# A minibinder against a bacterial TIR domain

The target was a Toll/interleukin-1 receptor (TIR) domain-containing protein from Acidobacteriota, possibly represented by just one domain. Its site was a largely helical, hydrophobic surface with polar and charged residues alongside.

Target sequence: MVGKKKVTERYMSYRIFISSAQGDGDLARDLAKRLEKAGLEVLMPAESPGENVVAKINSNLRKADEVIVIFTNNSIDSKSLLFEMGAATSLEKQVTPIIQGVEPEKLPMLIKQMEYVRYSDLERYISKLKQRANVSSEAA

Starting binder, 66 residues: QNFSSSFSKKEIKEILLQFFVEFVKELLGGDEEIERKLEEVKKKAKNASPKEAFDIYMEFLEKIFQ

The binder's first and third helices converged on target Phe83, while its N-terminal loop reached toward target Thr89 and Leu110. All structures and binding effects were model predictions, and experiments might show otherwise. Each mutant was compared with its parent, the best design up to that point.

## The Phe83 patch and the N-terminal loop

A mutant combining p.Phe19Ile, p.Leu61Phe and p.Gln66Lys was predicted to bind far worse. Binder Phe19 had rested against target Leu82, Phe83 and Leu110, and binder Leu61 against target Val54 and Phe83; Gln66 had no lasting partner. The mutant could not be placed reliably, perhaps because two side chains around target Phe83 changed shape together.

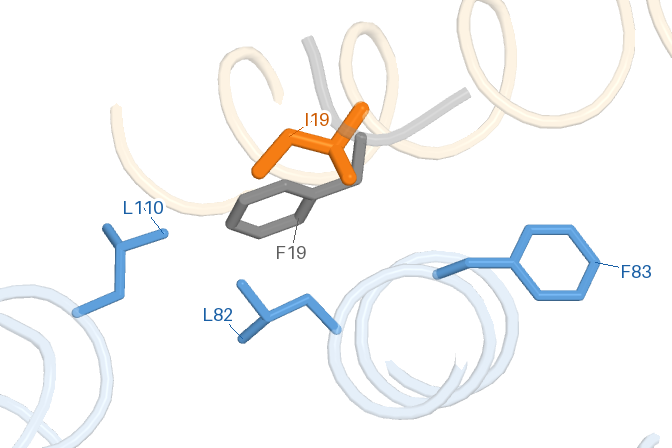
The p.Phe19Ile mutation, with the old side chain gray, the new one orange, and target Leu82, Phe83 and Leu110 blue. Dashes in these pictures mark polar contacts in a single prediction; the text counts only contacts that most of the models share.

With p.Ser5Tyr, the modelled interface was essentially unchanged. Neither side chain at this loop position engaged the target consistently, and the parent was retained.

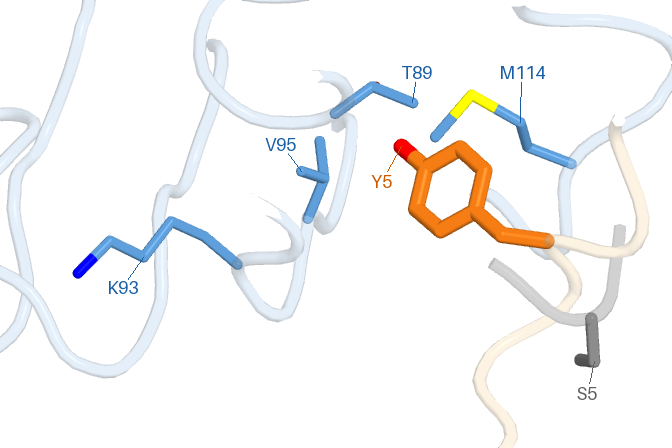
The p.Ser5Tyr mutation near target Thr89, Lys93, Val95 and Met114, with the old binder superimposed on the new pose.

Alone, p.Phe19Tyr was computed to be neutral and was not kept. The hydroxylated ring in the first helix still met target Leu82 and Phe83, though no longer Leu110.

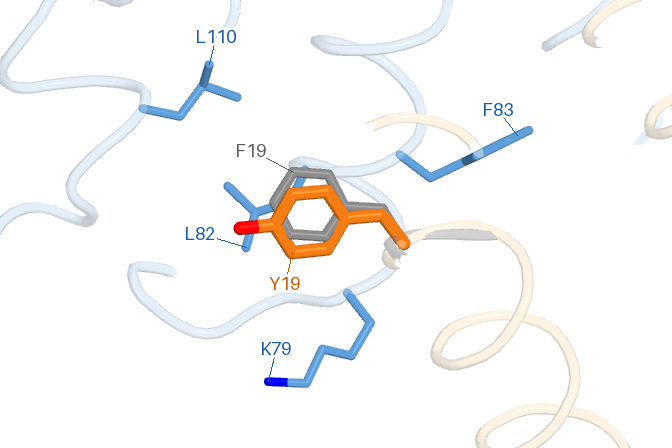
The p.Phe19Tyr mutation beside target Lys79, Leu82, Phe83 and Leu110.

## The third helix and the flanking contacts

The combination p.Ile15Val, p.Lys51Tyr and p.Phe54Ser was computed to be strongly unfavorable. Binder Ile15 had touched target Leu110, and Lys51 target Leu91, while Phe54 had spanned target Leu61, Arg62, Phe83, Ala87 and Leu91. No dependable binding mode remained. Losing that broadly packed ring was a plausible cause, though it was not tested separately.

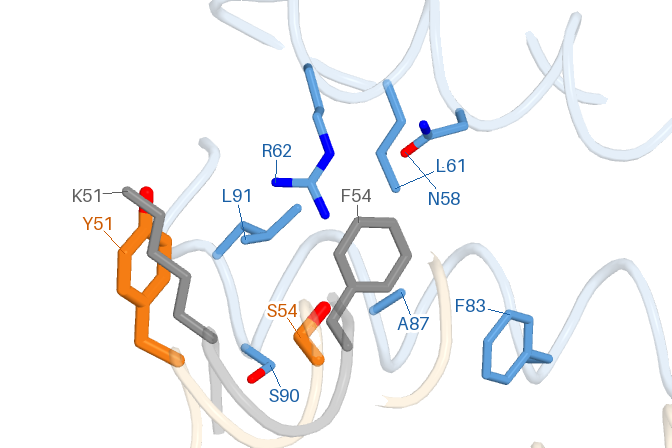
Mutations p.Phe54Ser and p.Lys51Tyr facing target Leu61, Arg62, Phe83 and Leu91.

With p.Phe19Tyr, p.Lys51Asp and p.Phe54Trp, the modelled interface deteriorated sharply, leaving the binder's position uncertain. Since the tyrosine had been tolerated alone, suspicion fell on the other two: tryptophan may have crowded the phenylalanine's site, and aspartate reversed a charge near target Leu91.

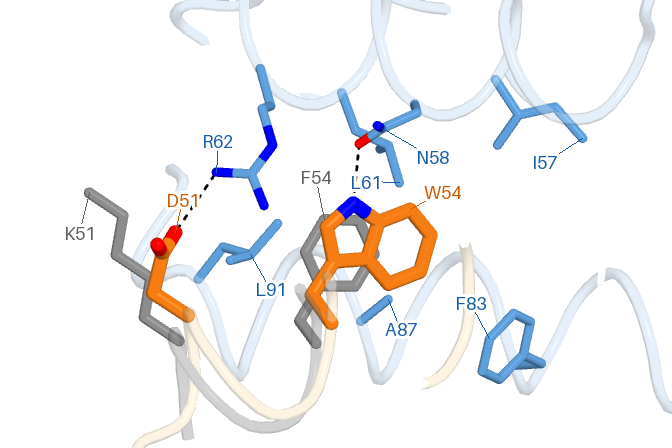
Mutations p.Phe54Trp and p.Lys51Asp with target Leu61, Arg62, Ala87 and Leu91.

The p.Gln66Leu mutant was predicted to bind worse. Neither version of the binder's last residue had a stable target partner, so contacts did not explain the decline.

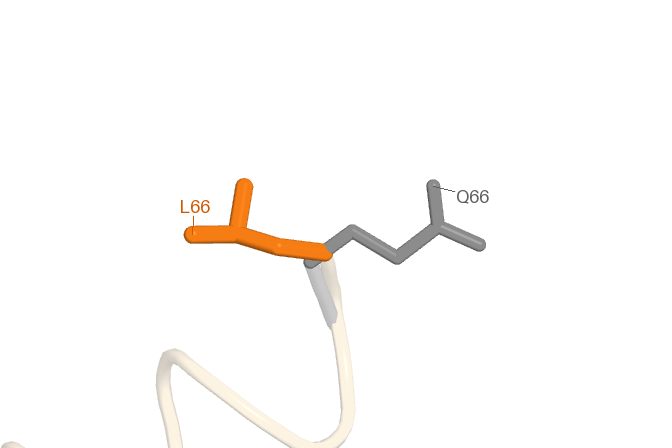
The p.Gln66Leu mutation, with no target residue near enough to show.

Together, p.Glu22Ser, p.Lys51Gln and p.Met58Gly were computed to be highly unfavorable. Binder Glu22 had lain against target Lys79, Lys51 against target Leu91, and Met58 against target Val54, Asn58 and Phe83. The new contacts could not be trusted, but glycine removes side-chain packing and tends to destabilize helices, either of which could have contributed.

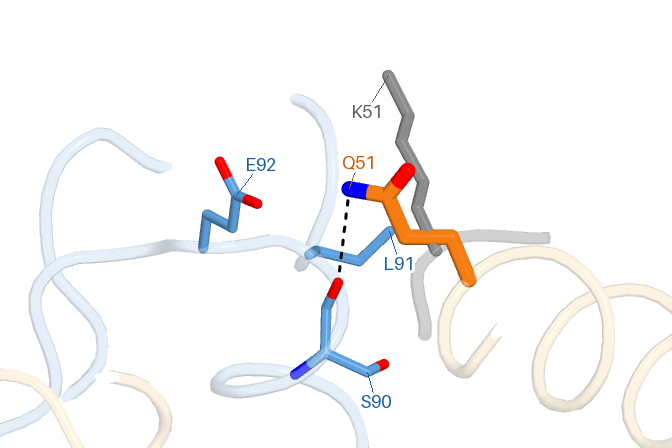
The p.Lys51Gln mutation beside target Ser90, Leu91 and Glu92.

The mutant carrying p.Phe7Met, p.Glu26Arg and p.Glu62Asp was predicted to bind much worse, with no well-defined complex. In the parent, Phe7 had covered target Leu110 and Gln113, Glu26 had adjoined target Lys79, and Glu62 had hydrogen-bonded to target Asn58. Ring loss, charge repulsion and shortened reach were all possible causes. The starting design remained the parent.

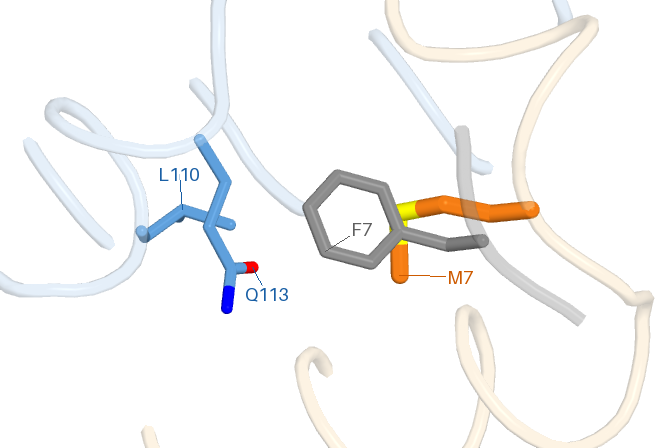
The p.Phe7Met mutation with target Leu110 and Gln113.

## The packing faces of the helices

With p.Ser4Leu, p.Leu16Phe and p.Phe19Tyr, the modelled interface improved, and this mutant became the parent. Binder Ser4 had only grazed target Glu92, whereas leucine settled against target Thr89. Binder Phe16 kept the leucine's contacts with target Phe83 and Ala87 and added Gly86 and Ser90, small residues that probably left room for a ring. Binder Tyr19 retained target Leu82 and Leu110 but gave up Phe83.

Elsewhere, binder Lys51 gained target Glu92, Phe54 gained target Asn58, and Ile12 lost target Ser90. The tyrosine's earlier neutrality suggested that the benefit came from position 4, position 16 or the combination.

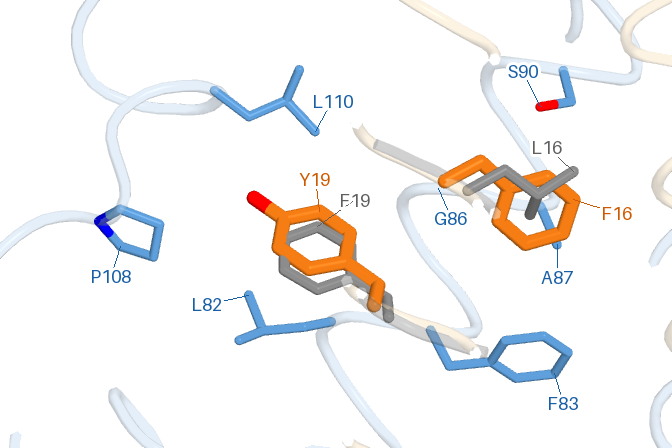
Mutations p.Phe19Tyr and p.Leu16Phe with target Leu82, Phe83, Gly86, Ala87, Ser90 and Leu110.

The set p.Lys9Ala, p.Gln18Glu and p.Lys25Ile was computed to be unfavorable and was dropped. These first-helix positions made no persistent contact before or after, so direct interactions offered no explanation.

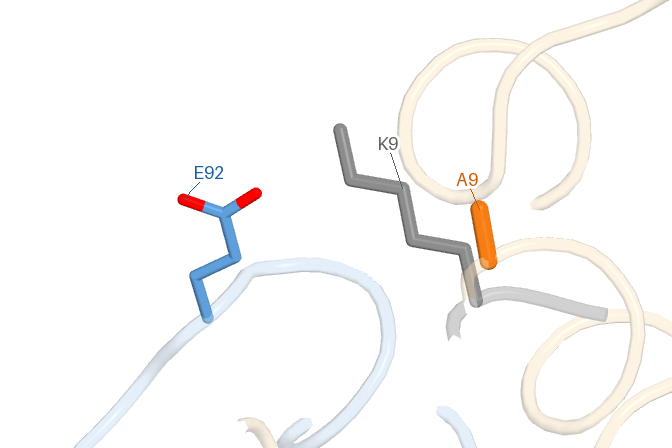
The p.Lys9Ala mutation with target Glu92.

A mutant with p.Ser6Gly, p.Glu22Asp and p.Met58Phe was predicted to bind better, and all three mutations were carried forward. Binder Phe58 preserved the methionine's contacts with target Val54, Asn58 and Phe83 and extended to target Ile57, Leu61 and Ala87. Binder position 6 stayed free, and Asp22 remained against target Lys79 without the glutamate's salt bridge. Binder Tyr57 also gained target Phe83, and Glu62 target Ala55. Fuller hydrophobic packing by the new ring was the likeliest explanation, although no mutant isolated it.

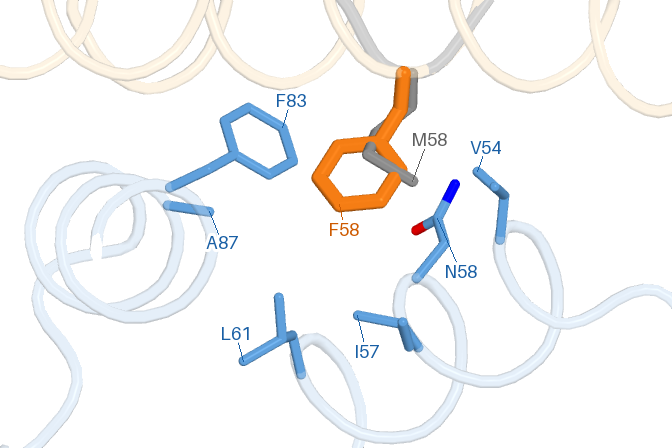
The p.Met58Phe mutation among target Val54, Ile57, Asn58, Leu61, Phe83 and Ala87.

## The loop and the borders of the site

In this parent, p.Ser5Tyr was computed to be favorable and was kept. Serine had merely brushed target Gln113, but tyrosine lay against target Thr89, Gln113 and Met114. Binder Leu4 meanwhile lost target Leu110, and Tyr57 lost target Phe83. The same mutation had been neutral in the starting design, so intervening changes, perhaps neighboring Leu4 or Gly6, seemed to have let the ring reach the surface.

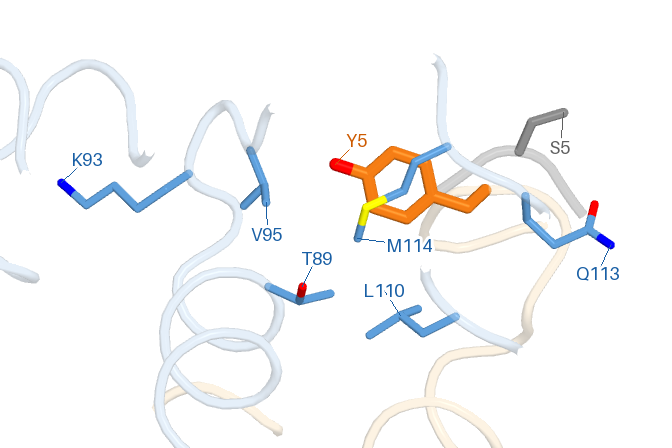
The p.Ser5Tyr mutation with target Thr89, Leu110, Gln113 and Met114.

After p.Glu26Asp, p.Ala48Lys and p.Phe65Leu, the modelled interface was about as good as before, and the parent stayed. Binder Asp26 still reached target Lys79, and loop position 48 remained unengaged. Binder Leu65 only skimmed target Val54, where phenylalanine had packed, and Phe58 lost target Ala87, at little apparent net cost.

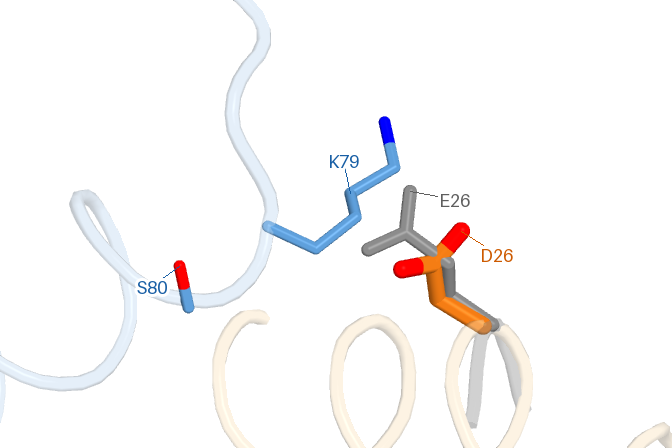
The p.Glu26Asp mutation beside target Lys79 and Ser80.

The mutant bearing p.Phe7Leu, p.Phe23Gln and p.Phe54Glu was predicted to bind far worse and found no convincing placement. Binder Phe7 had contacted target Met109, Leu110 and Gln113; Phe23, target Lys79, Ser80 and Phe83; and Phe54, target Asn58, Leu61, Arg62, Ala87 and Leu91. Removing these rings while bringing a charge to a largely nonpolar patch probably undermined the packing.

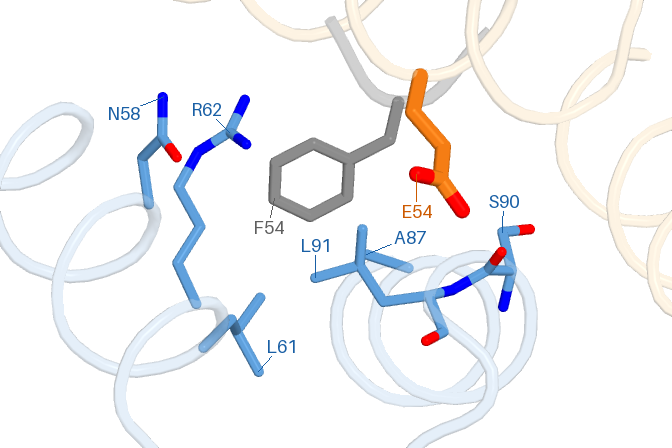
The p.Phe54Glu mutation, superimposed on the parent's pose, with target Leu61, Arg62, Ala87 and Leu91.

The p.Phe3Leu mutation was computed to be neutral and was not adopted. Leucine lost the ring's contact with target Glu92, and binder Lys51 lost its salt bridge to that residue, suggesting that this edge contributed little.

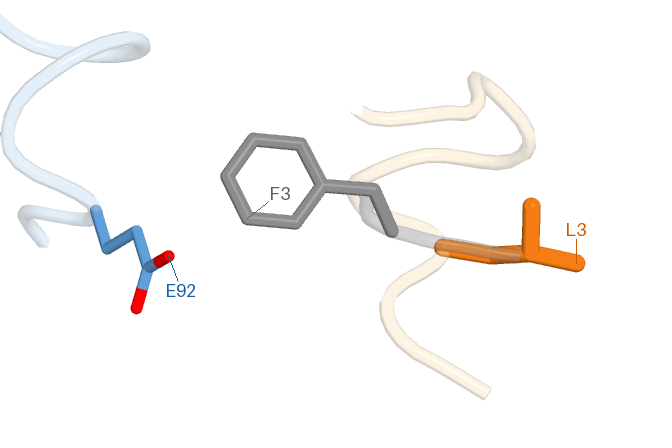
The p.Phe3Leu mutation with target Glu92.

With p.Phe7Ile, p.Pro50Glu and p.Glu62His, the modelled interface deteriorated greatly. Binder Ile7 kept target Gln113 but lost Met109 and Leu110, while position 50 still met target Ser90. Binder His62 only grazed target Asn52 and Val54, forfeiting the glutamate's packing against Val54 and Ala55 and its hydrogen bond to Asn58. Among other shifts, binder Leu4 replaced Tyr5 against target Met114. The losses at binder positions 7 and 62 were both plausible causes.

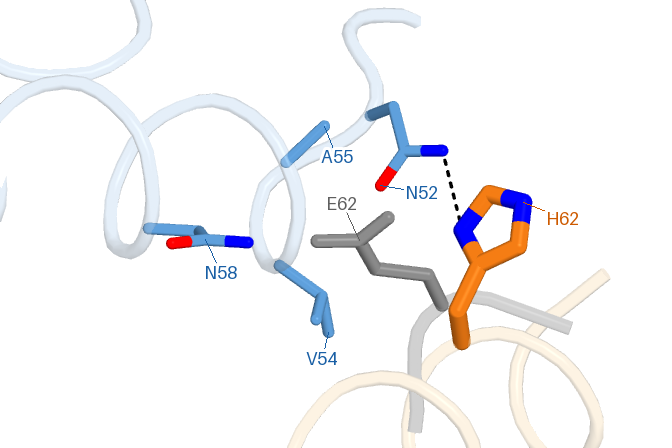
The p.Glu62His mutation near target Asn52, Val54, Ala55 and Asn58.

The p.Lys51Ala mutant was predicted to bind about as well as the parent, which was retained. Lysine had packed against target Leu91 and formed a salt bridge with Glu92; alanine scarcely reached target Ser90 and Leu91. The ion pair appeared dispensable, as those exposed to water often are.

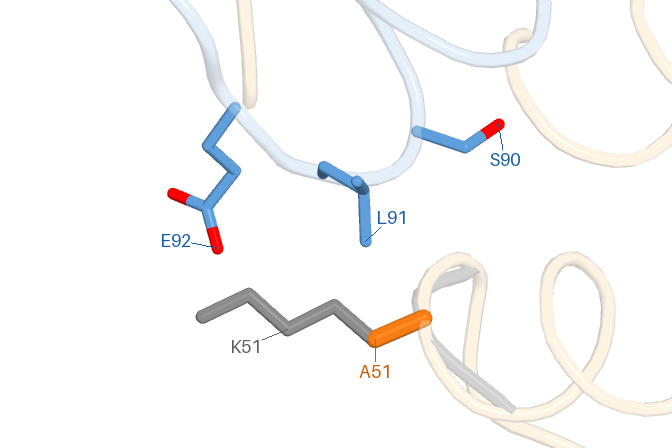
The p.Lys51Ala mutation beside target Ser90, Leu91 and Glu92.

## The interface as a whole

The best design carried p.Ser4Leu, p.Ser5Tyr, p.Ser6Gly, p.Leu16Phe, p.Phe19Tyr, p.Glu22Asp and p.Met58Phe. It was predicted to bind far better than the starting design, with a confidently modelled interface.

Final sequence: QNFLYGFSKKEIKEIFLQYFVDFVKELLGGDEEIERKLEEVKKKAKNASPKEAFDIYFEFLEKIFQ

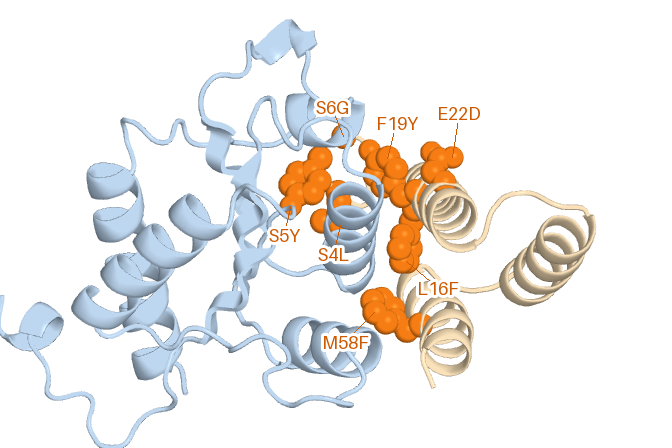
The final complex, with the target pale blue, the binder pale orange, and side chains that differ from the start as orange spheres.

The predictions favored aromatic packing around target Phe83 and Ala87, supplied by phenylalanines at binder positions 16, 20, 23, 54 and 58, with either phenylalanine or tyrosine at 19. In the loop, they favored Phe7 against target Met109 and Leu110, and Tyr5 in a background that included Leu4 and Gly6. Binder Asp55 and Glu62 provided polar links to target Arg62 and Asn58, whereas binder positions 3 and 51 tolerated smaller side chains.

The predictions argued against replacing binder Phe7, Phe54 or Glu62, or stripping the side chain from position 58, although each warning rested on combined mutations. Overall, they favored rings fitted to the target's hydrophobic surface and gave no support to adding hydrophobic residues away from it.